# Nanobody variants against a bacterial YgjP-like metallopeptidase domain-containing protein

Target sequence: MRKLLQNWYITHAAEKLEKKAKTYAQEIGVRPSRIKVKEFKSRWGSCSSSGEIIYNWKIIMSPNPIVDYVVVHELCHLGHQDHSKQY

Starting nanobody, numbered sequentially along the chain: QVQLQESGGGLVQAGGSLRLSCAASGSISNILMRGWYRQAPGKQRELVAAIIIDGEPDYANSVKGRFTISRDNAANTVYLQMNSLKPEDTAVYYCNVLKRLGRPGPGNYWGQGTQVTVSS

The two are predicted to dock like this:
Amino acid sequence: MRKLLQNWYITHAAEKLEKKAKTYAQEIGVRPSRIKVKEFKSRWGSCSSSGEIIYNWKIIMSPNPIVDYVVVHELCHLGHQDHSKQY
Amino acid sequence: QVQLQESGGGLVQAGGSLRLSCAASGSISNILMRGWYRQAPGKQRELVAAIIIDGEPDYANSVKGRFTISRDNAANTVYLQMNSLKPEDTAVYYCNVLKRLGRPGPGNYWGQGTQVTVSS
Repeated sequence: MRKLLQNWYITHAAEKLEKKAKTYAQEIGVRPSRIKVKEFKSRWGSCSSSGEIIYNWKIIMSPNPIVDYVVVHELCHLGHQDHSKQY
Repeated sequence: QVQLQESGGGLVQAGGSLRLSCAASGSISNILMRGWYRQAPGKQRELVAAIIIDGEPDYANSVKGRFTISRDNAANTVYLQMNSLKPEDTAVYYCNVLKRLGRPGPGNYWGQGTQVTVSS
């Protein structure tokens, strides 16, 4: 019972984080090469030089503004696409 | 609808300083991030400095220790203090505001840009 609820919660968190990250990435105008969700011991996320972003699934337990902060924090360092259509 | 008004760009010799300002007006609630990007000819627009909500400022590695972002919330203005300028800092600098998702209308706003030119 407990393991089934935990797995569902982690899967749900990953889906919500990935959707939020993709939406912010589009709004900002960056293209991460891959977005993953896993558990970190001591941090909320990471961004590799190849543009892979990994979020700690546990950030979903934070208030929404903090979730948004963490999501955008990793995205904003990606290279911006040169053909932005929003001004 | 957010309007961004930039000022403070110009021509400066290497080693010099400039201070950019960006005043925001209009629908300024629910701002997630305020910051500065730059774009040199033929290159992608890149983050220079940002303040996300009330968090600690975040900087590109290339400007750490030389540039400082700050804000005046009463004036709805962010600043970029640029010290020890190098020719590599030559670019158009853009003020940026990103609003939180879940609201109607655009969430990402740009100023028109201000040229910073650093001569050797």

All structures and binding outcomes below were computational predictions, not measurements.

## 1. L32Y, I52V and Y59S

In the starting binder, L32 (CDR1) packed against target Y24, D68 and V72. In CDR2, I52 rested on target Y69 and H73, and Y59 grazed H77. The variant was expected to be a much weaker binder. No reliable pose emerged, and the three mutations could not be judged separately.

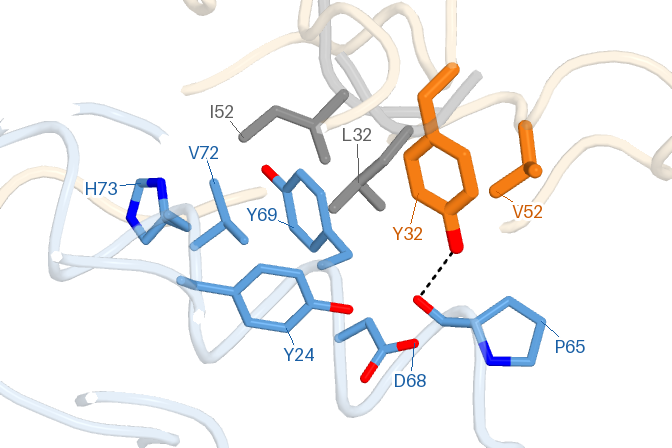
L32Y and I52V near target Y24, Y69, V72 and H73, with old side chains gray, new ones orange and target residues blue. Each close-up shows one of several predicted models, with close polar atoms joined by dashes; the text goes by what most predictions agree on, which may be fewer bonds.

## 2. L32Y

Tyrosine alone replaced the leucine lying against target Y24, D68 and V72. This was expected to hurt binding severely. The complex could not be modelled confidently, perhaps because the larger, rigid ring crowded the target's helices.

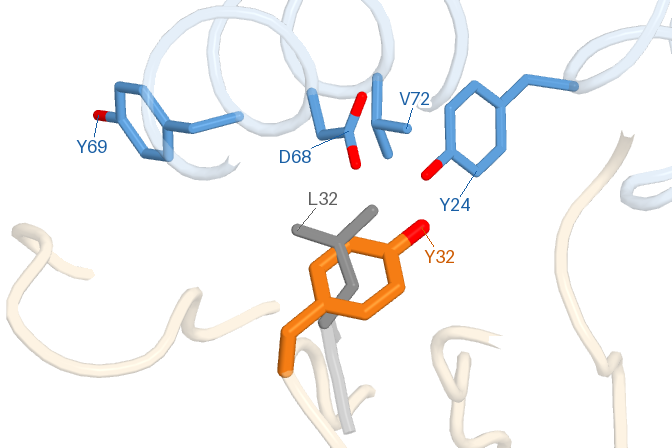
L32Y overlaid on the earlier pose, with target Y24, D68 and V72.

## 3. L32M

The same leucine, on target Y24, D68 and V72, became methionine. A weaker binder was expected, though the penalty was smaller than for tyrosine. The pose was again uncertain. Methionine is also hydrophobic, so leucine's compact, branched shape probably mattered.

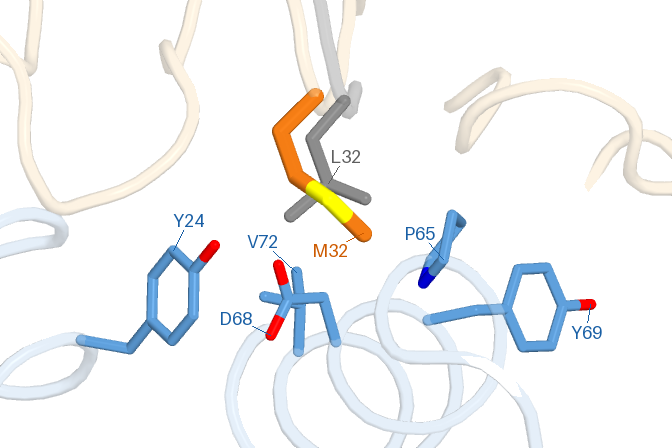
L32M beside target Y24, D68 and V72.

## 4. L101V and P106L

In CDR3, L101 packed on target T23 and Y24, with a backbone hydrogen bond to Y24, while P106 brushed E27. Together the mutations were expected to hurt, and they left no dependable pose. Valine may have been too short, although P106L could also have altered the loop.

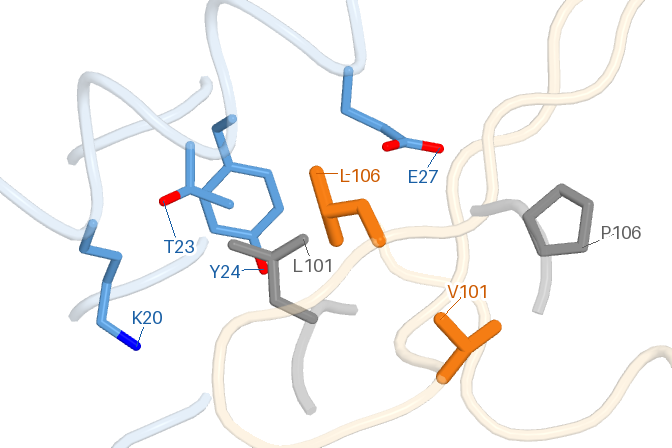
L101V and P106L overlaid on the earlier pose, with target T23, Y24 and E27.

## 5. N30G and D58A

Binder N30 (CDR1) had no stable contact, whereas D58 (CDR2) hydrogen-bonded to target H73 and H77. The pair was expected to give a far weaker binder. Its placement was unresolved. Alanine's lack of a polar group was a plausible cause, but glycine may also have loosened CDR1.

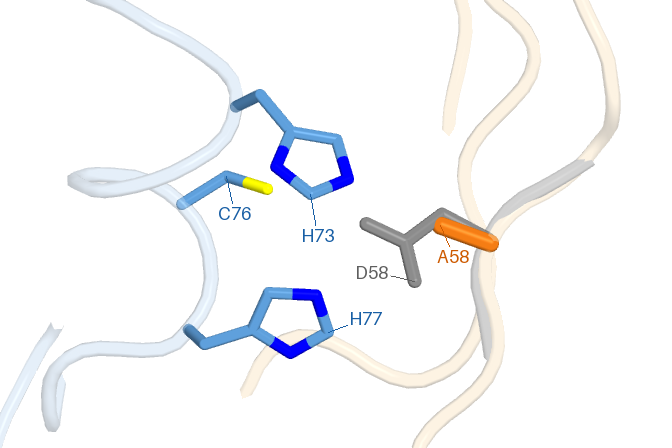
D58A overlaid on the earlier pose, with target H73, C76 and H77.

## 6. L101W

Tryptophan replaced the CDR3 leucine that lay on target T23 and Y24. Binding was expected to suffer greatly. No convincing pose was found, suggesting that the bulky indole fitted this helix surface poorly.

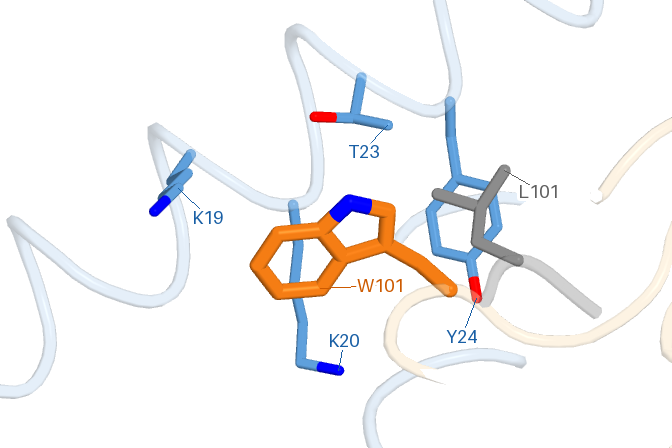
L101W near target K20, T23 and Y24.

## 7. D58T and Y59P

These mutations replaced binder D58, bonded to target H73 and H77, and Y59, which just reached H77. The variant was expected to bind about as well as the starting design, which remained the current lead. It adopted a different pose, with T58 on target P63, P65 and I66, and P59 grazing P63 and I66. A similar outcome therefore did not imply a similar interface.

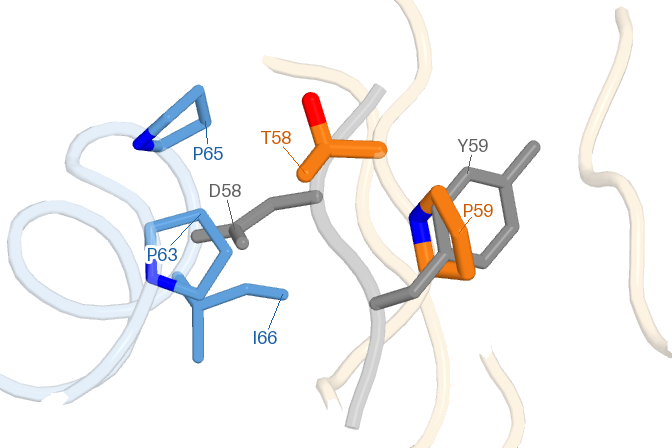
D58T and Y59P near target P63, P65 and I66, with the earlier binder overlaid on the new pose.

## 8. D58T

Threonine alone replaced the aspartate bonded to target H73 and H77. This variant was expected to be a stronger binder and became the current lead.

The pose shifted, and T58 packed against and hydrogen-bonded to target loop residue H80. In the binder, Y37 gained a hydrogen bond to the backbone of target I28, L47 moved from H77 to H80, and the A60 backbone bonded to H80. Binder Q44 lost its hydrogen bond to H80, and R45 its packing there. The small, neutral hydroxyl side chain may have permitted a better overall seating.

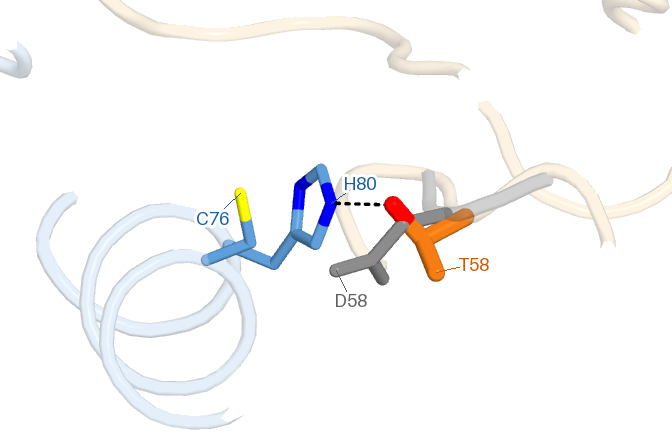
D58T near target C76 and H80, with the earlier binder overlaid on the new pose.

## 9. Y59N

Binder Y59 made only marginal contact with target H80 in the current lead. Replacing it with asparagine was expected to hurt badly. No reliable pose remained, a loss that so slight a contact did not explain.

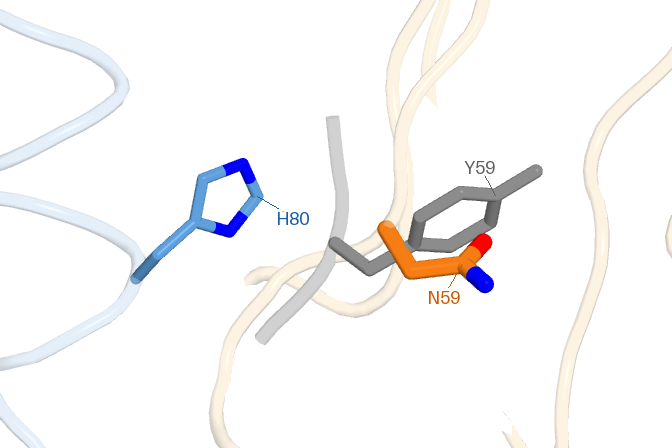
Y59N overlaid on the earlier pose, with target H80.

## 10. E56D

This mutation shortened an acidic CDR2 residue that had no steady target contact. It was expected to make little difference and was not retained. D56 likewise made no lasting contact, although binder Y37 gained packing on target I28.

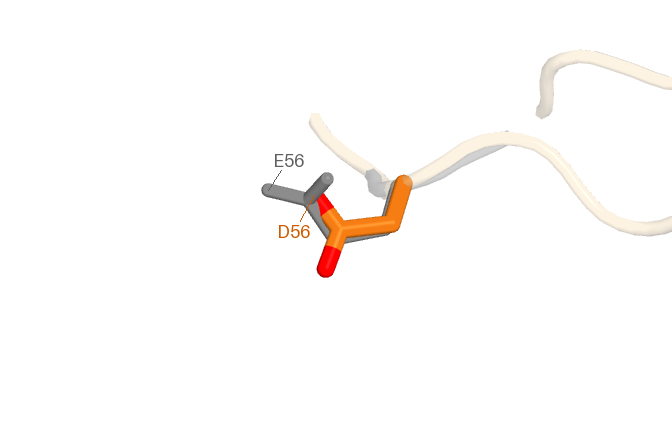
E56D, with no target residue close enough to be drawn.

## 11. Y59N and R100H

Binder Y59 skimmed target H80, while R100 (CDR3) packed on N64 and P65 and formed a salt bridge with D68. The combination was expected to help, and both mutations entered the current lead.

H100 packed on target P65 and D68 and hydrogen-bonded to D68, whereas N59 had no steady contact. Binder Y37 gained packing on target I28, and E56 on Y69. Binder L47 lost its packing on C76 and H80, and T58 its bond to H80. Because Y59N alone had been unfavorable, the gain probably depended on the compact histidine, although R100H was never tested by itself.

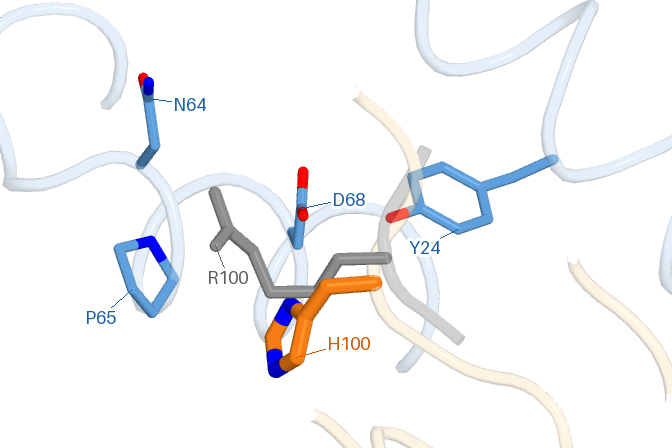
R100H beside target N64, P65 and D68.

## 12. I52L, L98G and L101I

Binder I52 lay on target Y69, V72 and H73. In CDR3, L98 covered target Y24 and I28, and L101 contacted T23, Y24 and E27. A much weaker binder was expected, and the pose was indeterminate. Removing the L98 side chain could have left a hydrophobic gap, but its effect was not isolated.

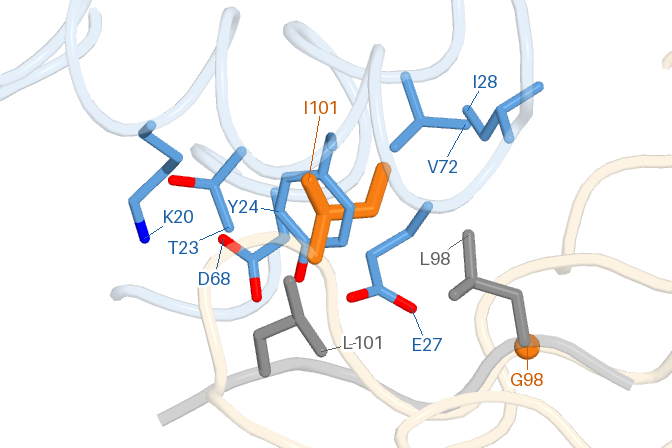
L98G and L101I overlaid on the earlier pose, with target T23, Y24, E27 and I28.

## 13. L32H

In the current lead, L32 nestled among target Y24, D68, Y69 and V72. Histidine here was expected to hurt substantially. It yielded no trustworthy pose. As with tyrosine and methionine, the site seemed to prefer leucine's branched, nonpolar shape.

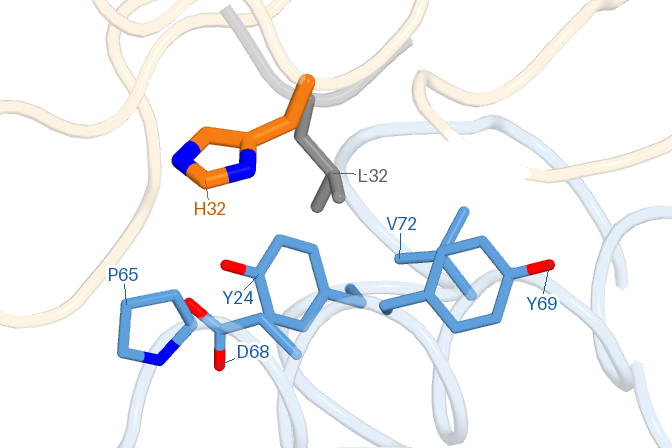
L32H overlaid on the earlier pose, with target Y24, D68, Y69 and V72.

## 14. A50G, L98N and N108H

Binder A50 (CDR2) grazed target C76, L98 packed on Y24 and I28, and N108 (CDR3) hydrogen-bonded to the side chain and backbone of E27. This variant was expected to be a far weaker binder. It could not be placed confidently. A polar residue on the hydrophobic patch, or disrupted bonding to E27, might have contributed.

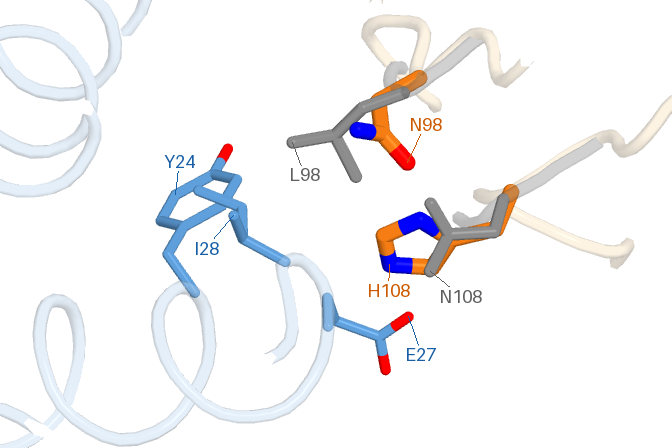
L98N and N108H overlaid on the earlier pose, with target Y24, E27 and I28.

## 15. I52L and H100S

Binder I52 contacted target Y69, V72 and H73, while H100 packed on P65 and D68 and bonded to D68. The mutations were expected to leave binding essentially unchanged, so the current lead stood.

In a shifted pose, L52 touched target Y69, H73 and C76, and S100 kept only a hydrogen bond to D68. Binder M33 gained contact with C76, and I53 and D54 with Y69, while L32 lost V72 and E56 lost Y69. Gains and losses apparently balanced.

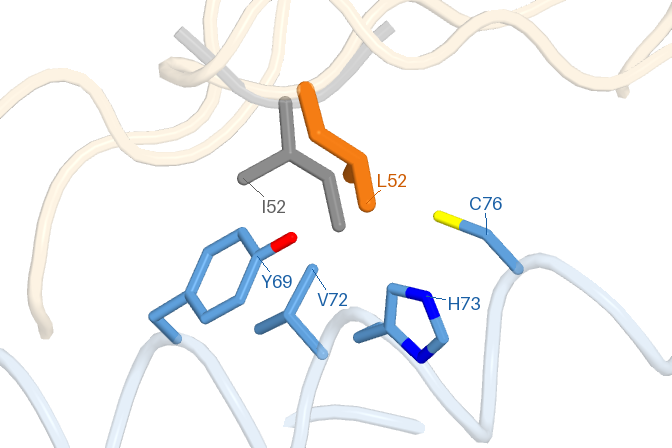
I52L among target Y69, V72, H73 and C76.

## 16. M33Y and E56T

Binder M33 (CDR1) lightly touched target V72 and C76, and E56 packed on Y69. Mutating both was expected to hurt markedly. No credible pose resulted, possibly because tyrosine crowded the helix or threonine could not reach Y69.

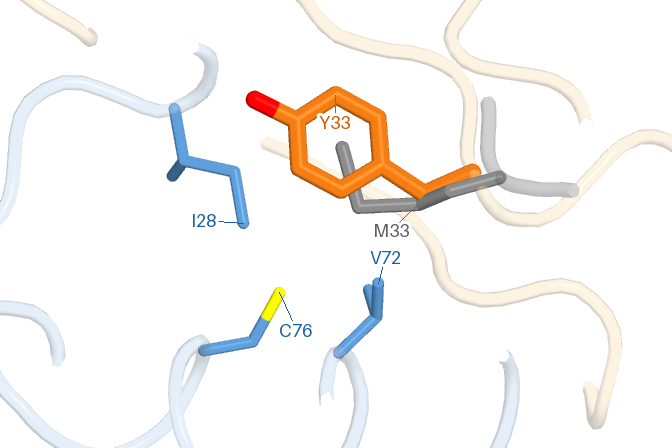
M33Y near target I28, V72 and C76.

## 17. I28L

The binder's own I28, in CDR1, had no persistent target contact. Leucine was expected neither to help nor to hurt, and was not kept. It too stayed off the interface. Elsewhere, binder N59 and N61 gained hydrogen bonds to the target's G79–Q81 stretch and E56 lost Y69, with no evident net benefit.

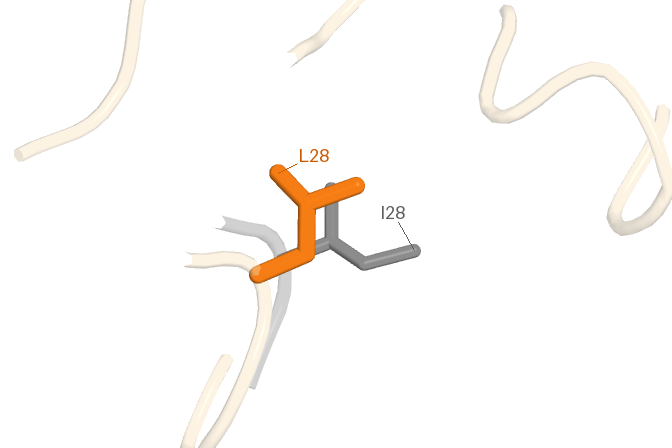
Binder I28L, with no target residue near enough to be shown.

## 18. I52L, E56D and T58S

Within CDR2, I52 packed on target Y69, V72 and H73, E56 rested on Y69, and T58 no longer had a steady contact. The variant was expected to be a stronger binder, and all three mutations were carried forward.

L52 packed on target Y69 and H73, and D56 hydrogen-bonded to H73 and H77. S58 packed on C76 and H77 and bonded to the C76 backbone. Binder M33 also gained packing on C76, and D54 packed against and bonded to Y69. An aspartate thus engaged the histidine pair once held by D58. Since E56D alone had been neutral in an earlier lead, the benefit may have required the surrounding changes.

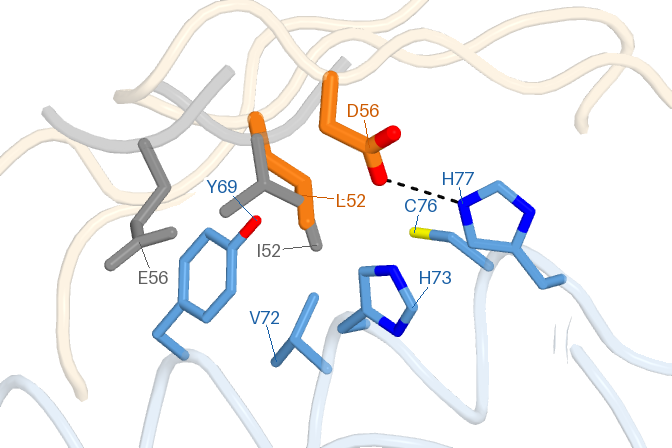
I52L and E56D beside target Y69, H73, C76 and H77.

## Final design and target preferences

Variant 18 was the best design overall: QVQLQESGGGLVQAGGSLRLSCAASGSISNILMRGWYRQAPGKQRELVAAILIDGDPSNANSVKGRFTISRDNAANTVYLQMNSLKPEDTAVYYCNVLKHLGRPGPGNYWGQGTQVTVSS

It differed from the start by I52L, E56D, D58S, Y59N and R100H and was expected to be a much stronger binder, although its modelled interface was only moderately confident.

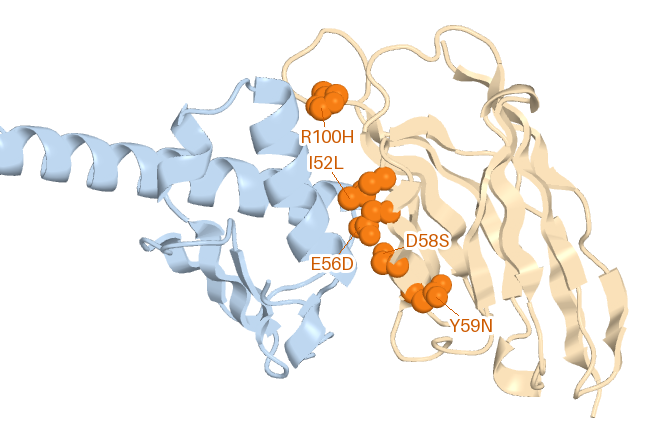
The final complex, with the target pale blue, the binder pale orange and side chains differing from the start as orange spheres.

The predictions favored leucines at binder positions 32, 98 and 101, clustered around target Y24 and extending to T23, I28 and V72. Position 32 had the clearest support, while position 98 was only mutated in combinations. Polar anchors bordered this core, with binder N108 bonded to target E27, Y37 to the I28 backbone and H100 to D68, where a salt bridge appeared dispensable.

In CDR2, the preferred arrangement placed an aliphatic residue at 52 against target Y69 and H73, aspartates at 54 and 56 facing Y69 and the H73/H77 pair respectively, and a small hydroxyl residue at 58. The predictions argued against rings or methionine at 32, tryptophan at 101 and Y59N without R100H. More tentatively, they disfavored glycine or asparagine at 98, tyrosine at 33 and alanine at 58.